Designing a minibinder against papillomavirus E6

The surface this binder covers on protein E6 from Dyoiotapapillomavirus 2 consists of a largely hydrophobic helix face, the strands next to it, and loops carrying aromatic side chains and several arginines. The binder is a helical miniprotein of 83 residues.

Target sequence: MAWRYEKLPCIFCKCPLNKVDAHYFHEGDYRCVKRENQWHAVCRPCILAVCKLERDLWEDLLRYSGDDVERISGRRLEDINVRCKICGGGVTDSEKQYNKLTKKPFYFYRRRWRTRCYDCKRAGNAGQ

Starting binder: NLDDLEDALKVIVKPLKGDKEAEKLFKELIKVKKDKKKASKVVKKFFKKYGSKLSKEEKVILLILIDDGLGSFDDYTDEIFGN

Predicted complex (target, then binder):
Amino acid sequence: MAWRYEKLPCIFCKCPLNKVDAHYFHEGDYRCVKRENQWHAVCRPCILAVCKLERDLWEDLLRYSGDDVERISGRRLEDINVRCKICGGGVTDSEKQYNKLTKKPFYFYRRRWRTRCYDCKRAGNAGQ
Amino acid sequence: NLDDLEDALKVIVKPLKGDKEAEKLFKELIKVKKDKKKASKVVKKFFKKYGSKLSKEEKVILLILIDDGLGSFDDYTDEIFGN
Repeated sequence: MAWRYEKLPCIFCKCPLNKVDAHYFHEGDYRCVKRENQWHAVCRPCILAVCKLERDLWEDLLRYSGDDVERISGRRLEDINVRCKICGGGVTDSEKQYNKLTKKPFYFYRRRWRTRCYDCKRAGNAGQ
Repeated sequence: NLDDLEDALKVIVKPLKGDKEAEKLFKELIKVKKDKKKASKVVKKFFKKYGSKLSKEEKVILLILIDDGLGSFDDYTDEIFGN
């Protein structure tokens, strides 16, 4: 439940998560990080900034189909942890299948497969 | 490596591009980044003068990169995303 993340410090900015941050942290299925014997989460502004930096520095020109992801990984798409390239949220099995069937691109950089989640489909320049 | 770190820092300070004093402080930061005490002093001066022009997130990422390069950044993102 999202309430358990409220007031946890953000691992990046150290500010306690407000209710909106906790909601997004829960919905995005991010993991907590334990440092100095204290659990941390990540606030919404920080995770968006992290994902933007990752794209700016490490996204290349390669684009993969859902079939490519399965062939390269040797695993079914439903068993692969795919993150949203915009918000870092866990991409659900339904979203993975939708993007595979509608031929939306998947990306691989910084050791993770990525695609756009439903909520981030129109954020920024989504077709690119 | 050093090119990746410098490139990451450039992305973070991009909103200050064209400000010659900000660029001077950024160049000084790059010079002293291996000396944590000197880097901390330059960062404090930078934040005192330009902190209002950087988002909280930009300041935080800058501090992490100065402290441990991409090491802590990689560790945090690997854990957060369940790698």

All the structures and outcomes here are model predictions, with no experiment behind them. In the starting model, binder helix 4 lies against target F12 and the target helix around A49, while helix 5 reaches target Y30, R35, W58 and R110 to R112. Each variant is made from the current lead, initially the starting binder. Target residues are labelled as such, and all others are the binder's.

T77M with E79N likely disfavors complex formation. Position 77 trades a hydrogen bond to target R110 for contact with target V50, and N79 cannot keep the glutamate's salt bridge to target R35. F81 also loses some contacts. Giving up these interactions may be the cost, though neither mutation is tested alone.

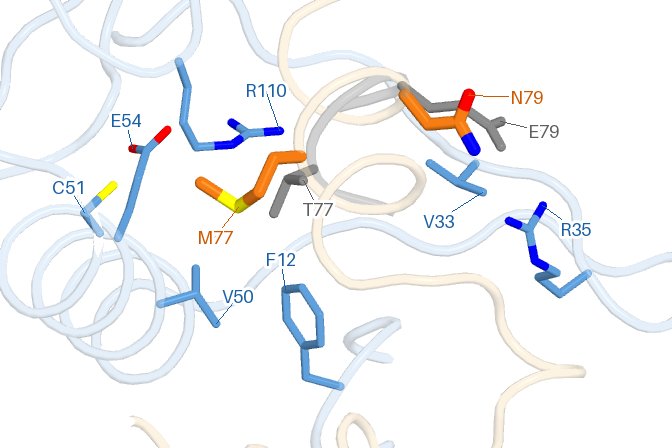
T77M and E79N near target R35, V50 and R110, with old side chains gray, new ones orange and target residues blue. Here and below, any dashes link polar atoms that lie close in one sampled model; the text goes by what most predictions agree on, which may be fewer bonds.

Honestly, the L63N/D75S mutant looks like an improvement in the model. Position 63 has no stable contact with the target either way. D75 only grazes target R35, whereas S75 hydrogen bonds to it, which is a possible but unproven explanation. Both mutations go into the current lead.

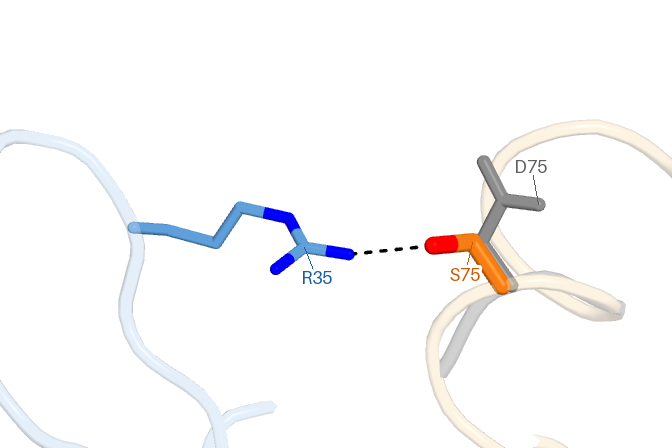
D75S beside target R35.

The combination D7Q, D78N, E79F and F81H is predicted to be strongly unfavorable for binding. The binder shifts, and F79 takes over much of the site I80 occupied, by target F12, Y30 and V42. I80 moves toward target R83 and G88, formerly F81's neighbors, while H81 hydrogen bonds to target E54. D78's salt bridges to target R111 and R112 vanish. Moving the phenylalanine earlier in the sequence seems to pull the helix end out of register.

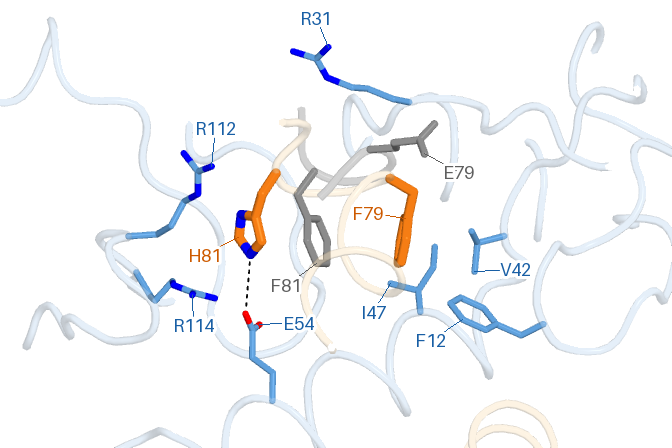
F81H and E79F among target F12, V42, I47, E54 and R112.

Relative to the current lead, D4E, L70I, F73A and N83L together seem to strongly disfavor the modelled complex. I70 loses leucine's contact with target W58, and A73 reaches none of the surface that phenylalanine covered, including target V50, L53 and W58. The binder shifts here too. Lost hydrophobic bulk is a reasonable suspect.

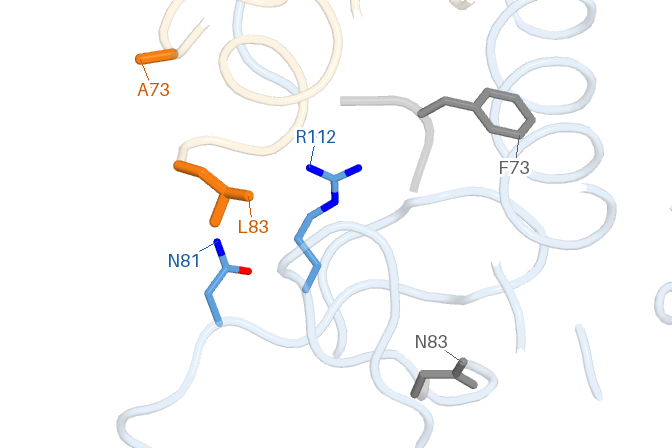
F73A and N83L with target N81 and R112, the old binder superimposed on the new pose.

Combining D7E, L70F, I80T and N83D likely disfavors complex formation severely. The model cannot place this binder reliably, so there are no new contacts to interpret. In the current lead, I80 nestles among target F12, Y30, V33 and V42, a site that would plausibly suit a smaller, polar threonine poorly.

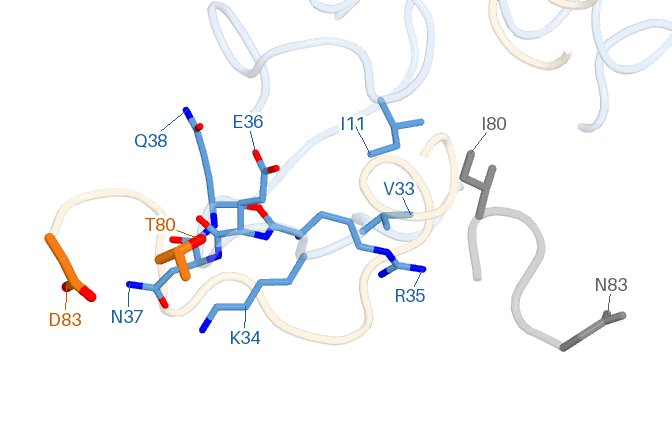
I80T and N83D, overlaid on the earlier pose, with target I11, V33 and R35.

The A8N/F73Y mutant looks like a step backward in the prediction. N8 comes up against target L57 and W58. Y73 gains a hydrogen bond to target E54 but loses contact with target V50, L53 and R110. Either that trade or a polar asparagine against hydrophobic side chains could be responsible.

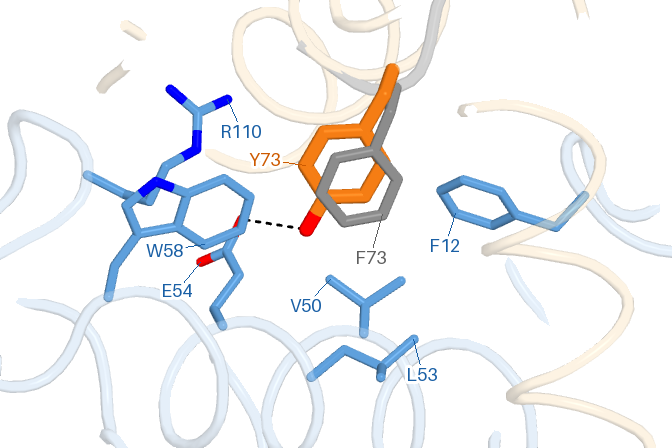
F73Y among target V50, L53, E54, W58 and R110.

The set I61V, F73Y, T77I and D78K is unfavorable for predicted binding. V61 still finds hydrophobic partners, and Y73 again bonds to target E54. However, I77 lacks the hydroxyl that bonded to target R110, and K78 replaces the salt bridges to target R111 and R112 with a positive charge that those arginines may repel.

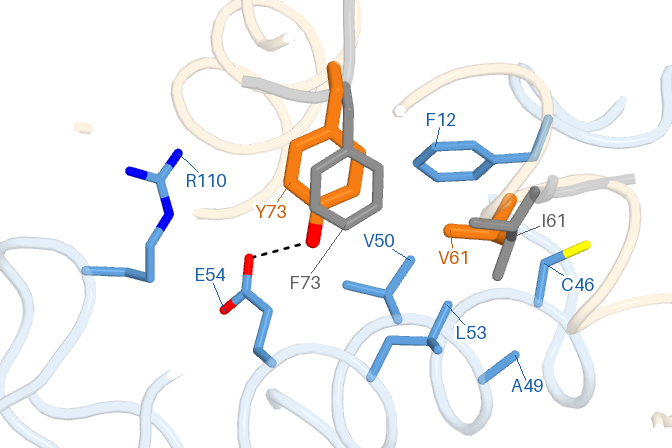
F73Y and I61V near target F12, A49, V50, L53 and E54.

Compared with the current lead, D4E plus D7P seems to disfavor the computed complex. Neither position has much contact with the target before or after, though E57 slips from target P45 and C46 toward target K52. Proline lacks the backbone NH that a helix uses, so a disturbed helix 1 is one possibility.

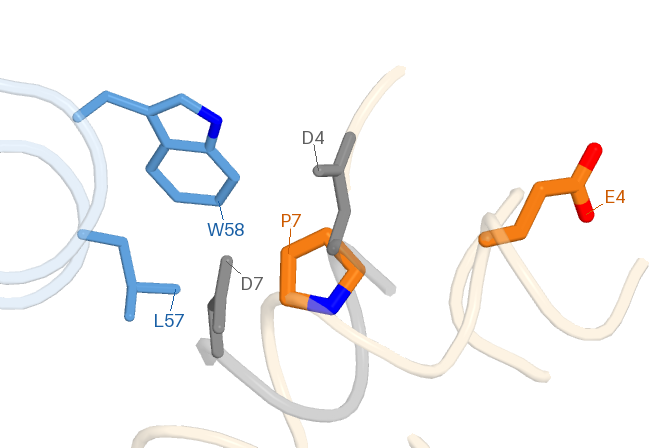
D7P and D4E with target L57 and W58.

Together, G18L, L54F, F73Y and D78N likely favor complex formation. Y73 hydrogen bonds to target E54, and N78 swaps the salt bridges for a hydrogen bond to target R112. Loop positions 18 and 54 stay off the interface, yet V11 and P15 in helix 1 now meet target W58 and L57, respectively, perhaps because the binder settles differently. F73Y also appears in the earlier setbacks, so it cannot simply take the credit. All four mutations carry forward.

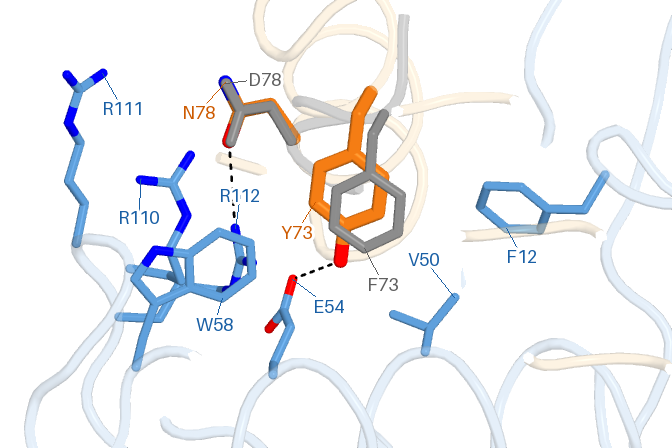
F73Y and D78N near target E54, W58, R111 and R112.

Honestly, the E79S/I80D mutant looks like a big step backward, and the model finds no dependable placement for it. Serine cannot form E79's salt bridge with target R35, and aspartate would bring a charge into I80's hydrophobic site. Burying a carboxylate is costly, and the result echoes the variant containing I80T.

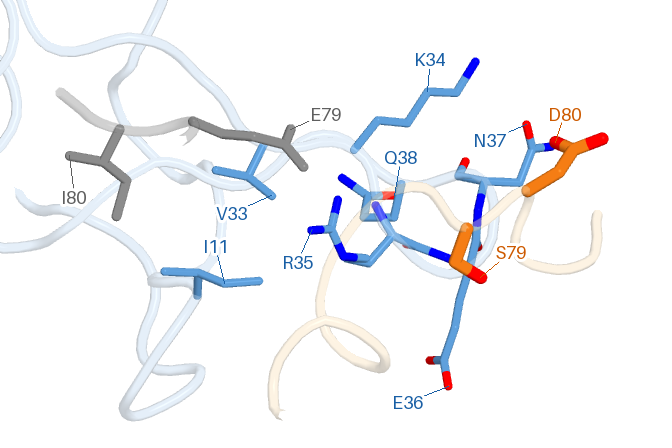
I80D and E79S, overlaid on the earlier pose, with target I11, V33 and R35.

Y76V with F81Y is about neutral for predicted binding. V76 stays against target I11 and F12 but lets go of target R35. Y81 loses target Y30 and I47 while keeping the backbone hydrogen bonds to target N81 and R83. What remains is apparently enough, and the current lead is unchanged.

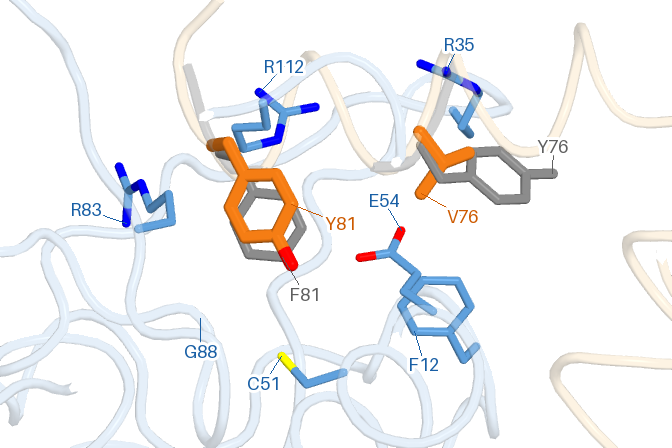
F81Y and Y76V near target F12, R35, R83, G88 and R112.

Against the current lead, F81W plus G82L seems to strongly disfavor the modelled complex. W81 loses target I47 and G88 along with the backbone bond to target N81, and L82 adds almost no contact. Helix 1 also loses contacts with target L57 and W58. Tryptophan may be too large here, or the chain may need glycine's flexibility just after the helix.

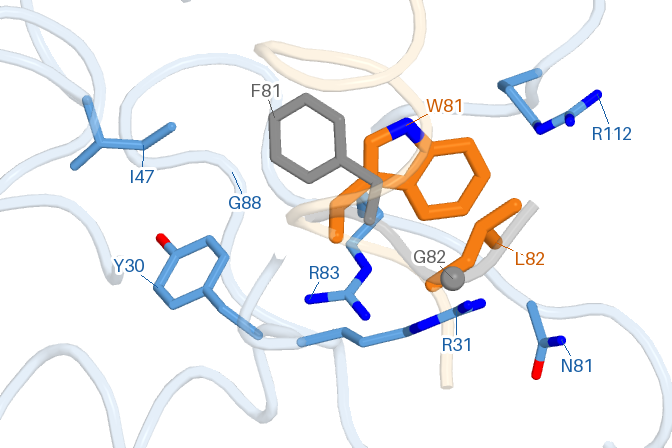
F81W and G82L among target Y30, I47, N81, R83 and G88.

P15K with L16F likely favors complex formation. Both old residues touched target L57; now K15 lies against target D56 and F16 against target L53. I12 picks up target L57, and L65 replaces V11 at target W58. A lysine near an acid, a larger hydrophobe and the removal of a helical proline could each help. This becomes the current lead.

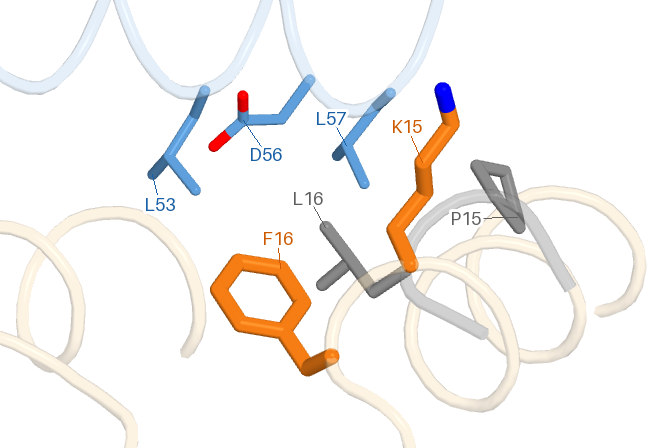
L16F and P15K beside target L53, D56 and L57.

The S75D/Y76V mutant looks like a wash in the model and is not kept. Both positions largely release target R35, while V76 still touches target I11 and F12. This suggests that the S75 hydrogen bond matters little here, and cautions against crediting it for the earlier gain.

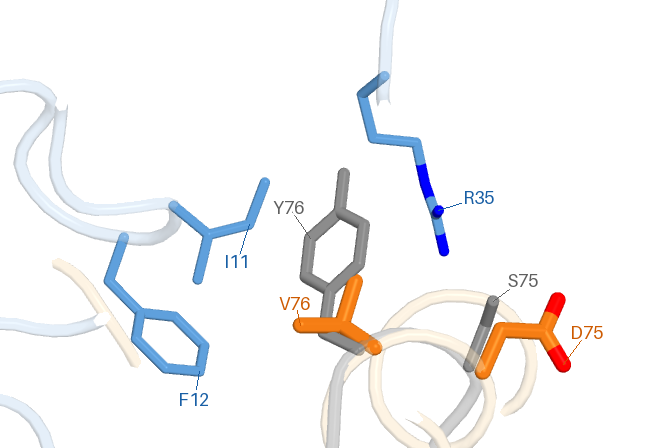
Y76V and S75D with target I11, F12 and R35.

E79Q plus N83K is expected to be roughly neutral for binding. Q79 keeps its contact with target V33 but loses the salt bridge to target R35, which now hydrogen bonds to Y76 instead of S75. K83 leaves target R112. The charge at 79 appears dispensable in this setting, and the current lead stays.

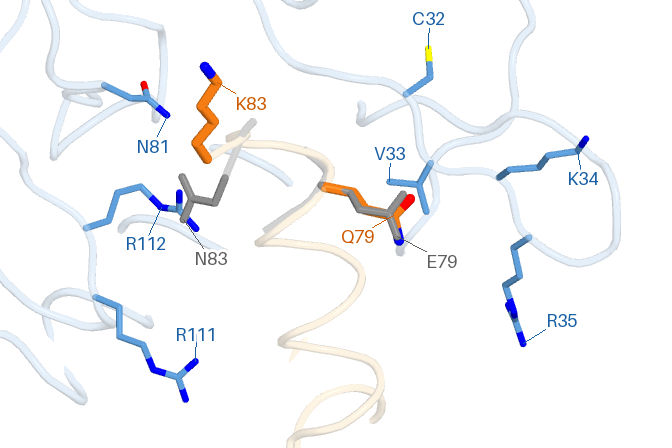
E79Q and N83K near target V33, R35, N81 and R112.

Relative to the current lead, I12K, F16Q, L70F and Y76H together seem to strongly disfavor the predicted complex. F70 still meets target W58, and H76 keeps tyrosine's neighbors while hydrogen bonding to target R35. K12 and Q16, however, lose target L57 and L53, and V11 and K15 disengage too. Making this hydrophobic part of helix 1 polar is the likeliest cause, though it is not isolated.

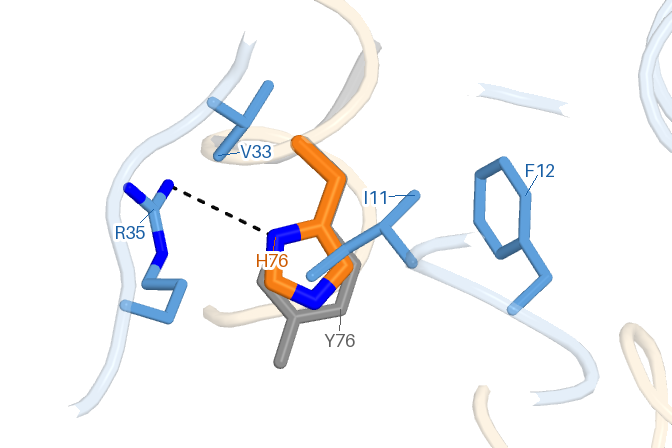
Y76H among target I11, F12, V33 and R35.

Y76L with I80V likely leaves complex formation about the same. L76 holds on to target I11 and F12. V80 loses target F12 and V33 but retains target Y30 and V42 and the backbone hydrogen bond to target R31. Valine is nearly threonine's size, which hints that polarity matters more than bulk at 80. Neither mutation is kept.

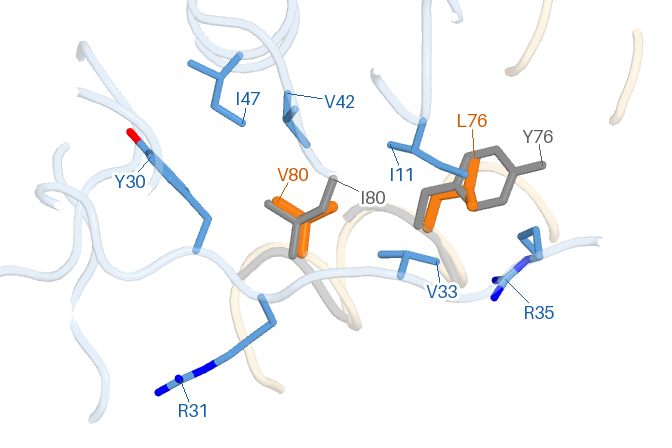
I80V and Y76L near target I11, Y30, R31, V33 and V42.

Honestly, the E58Y/N78G mutant looks like an improvement in the prediction. E58 had a salt bridge to target K52 but sat close to the like charge of target D56. Y58 lies along target K52, L53 and D56 and hydrogen bonds to that aspartate. G78 gives up the hydrogen bond to target R112. Replacing repulsion with a hydrogen bond at 58 is a plausible reason, although the mutations come as a pair. Both are kept.

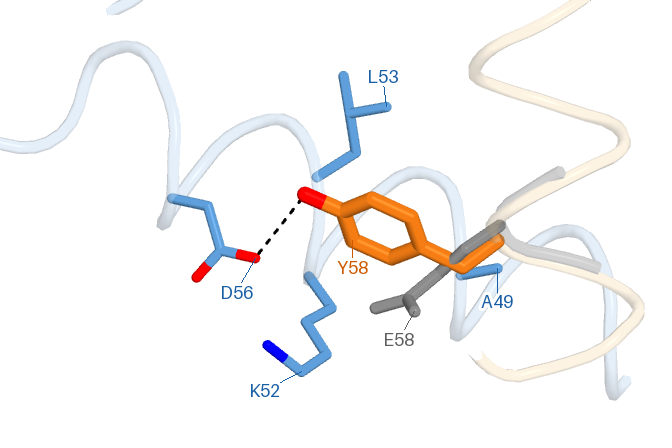
E58Y beside target A49, K52, L53 and D56.

That variant is the best overall, predicted to be far better than the start and with a confidently modelled interface. It carries P15K, L16F, G18L, L54F, E58Y, L63N, F73Y, D75S and D78G.

Final binder: NLDDLEDALKVIVKKFKLDKEAEKLFKELIKVKKDKKKASKVVKKFFKKYGSKFSKEYKVILNILIDDGLGSYDSYTGEIFGN

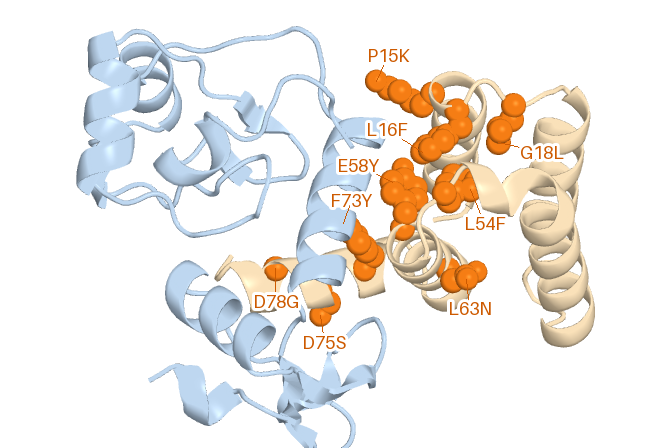
The final complex, with the target pale blue, the binder pale orange and side chains that differ from the start as orange spheres.

For this target, the predictions favor a hydrophobic anchor at the end of helix 5. That means isoleucine or valine at 80 against target Y30 and V42, and phenylalanine or tyrosine at 81 by target R83 and G88, both secured by backbone hydrogen bonds. They also favor aliphatic residues at 60, 61 and 64 over target F12, leucine at 70 and an aromatic ring at 73 near target W58, and a hydrophobic helix 1 face toward target L57. Near target D56, the best design has tyrosine at 58 and lysine at 15, while D74 pairs with target R110 and R111.

Positions 75 and 76 are more forgiving, 79 accepts glutamine, and 78 does not need to be acidic. The changes to avoid, all judged from variants with several mutations, are polar residues at 12, 16 or 80, alanine at 73, histidine or tryptophan at 81, a bulky residue at 82, hydrophobic replacements for T77, lysine at 78 beside the target's arginines, and proline within helix 1.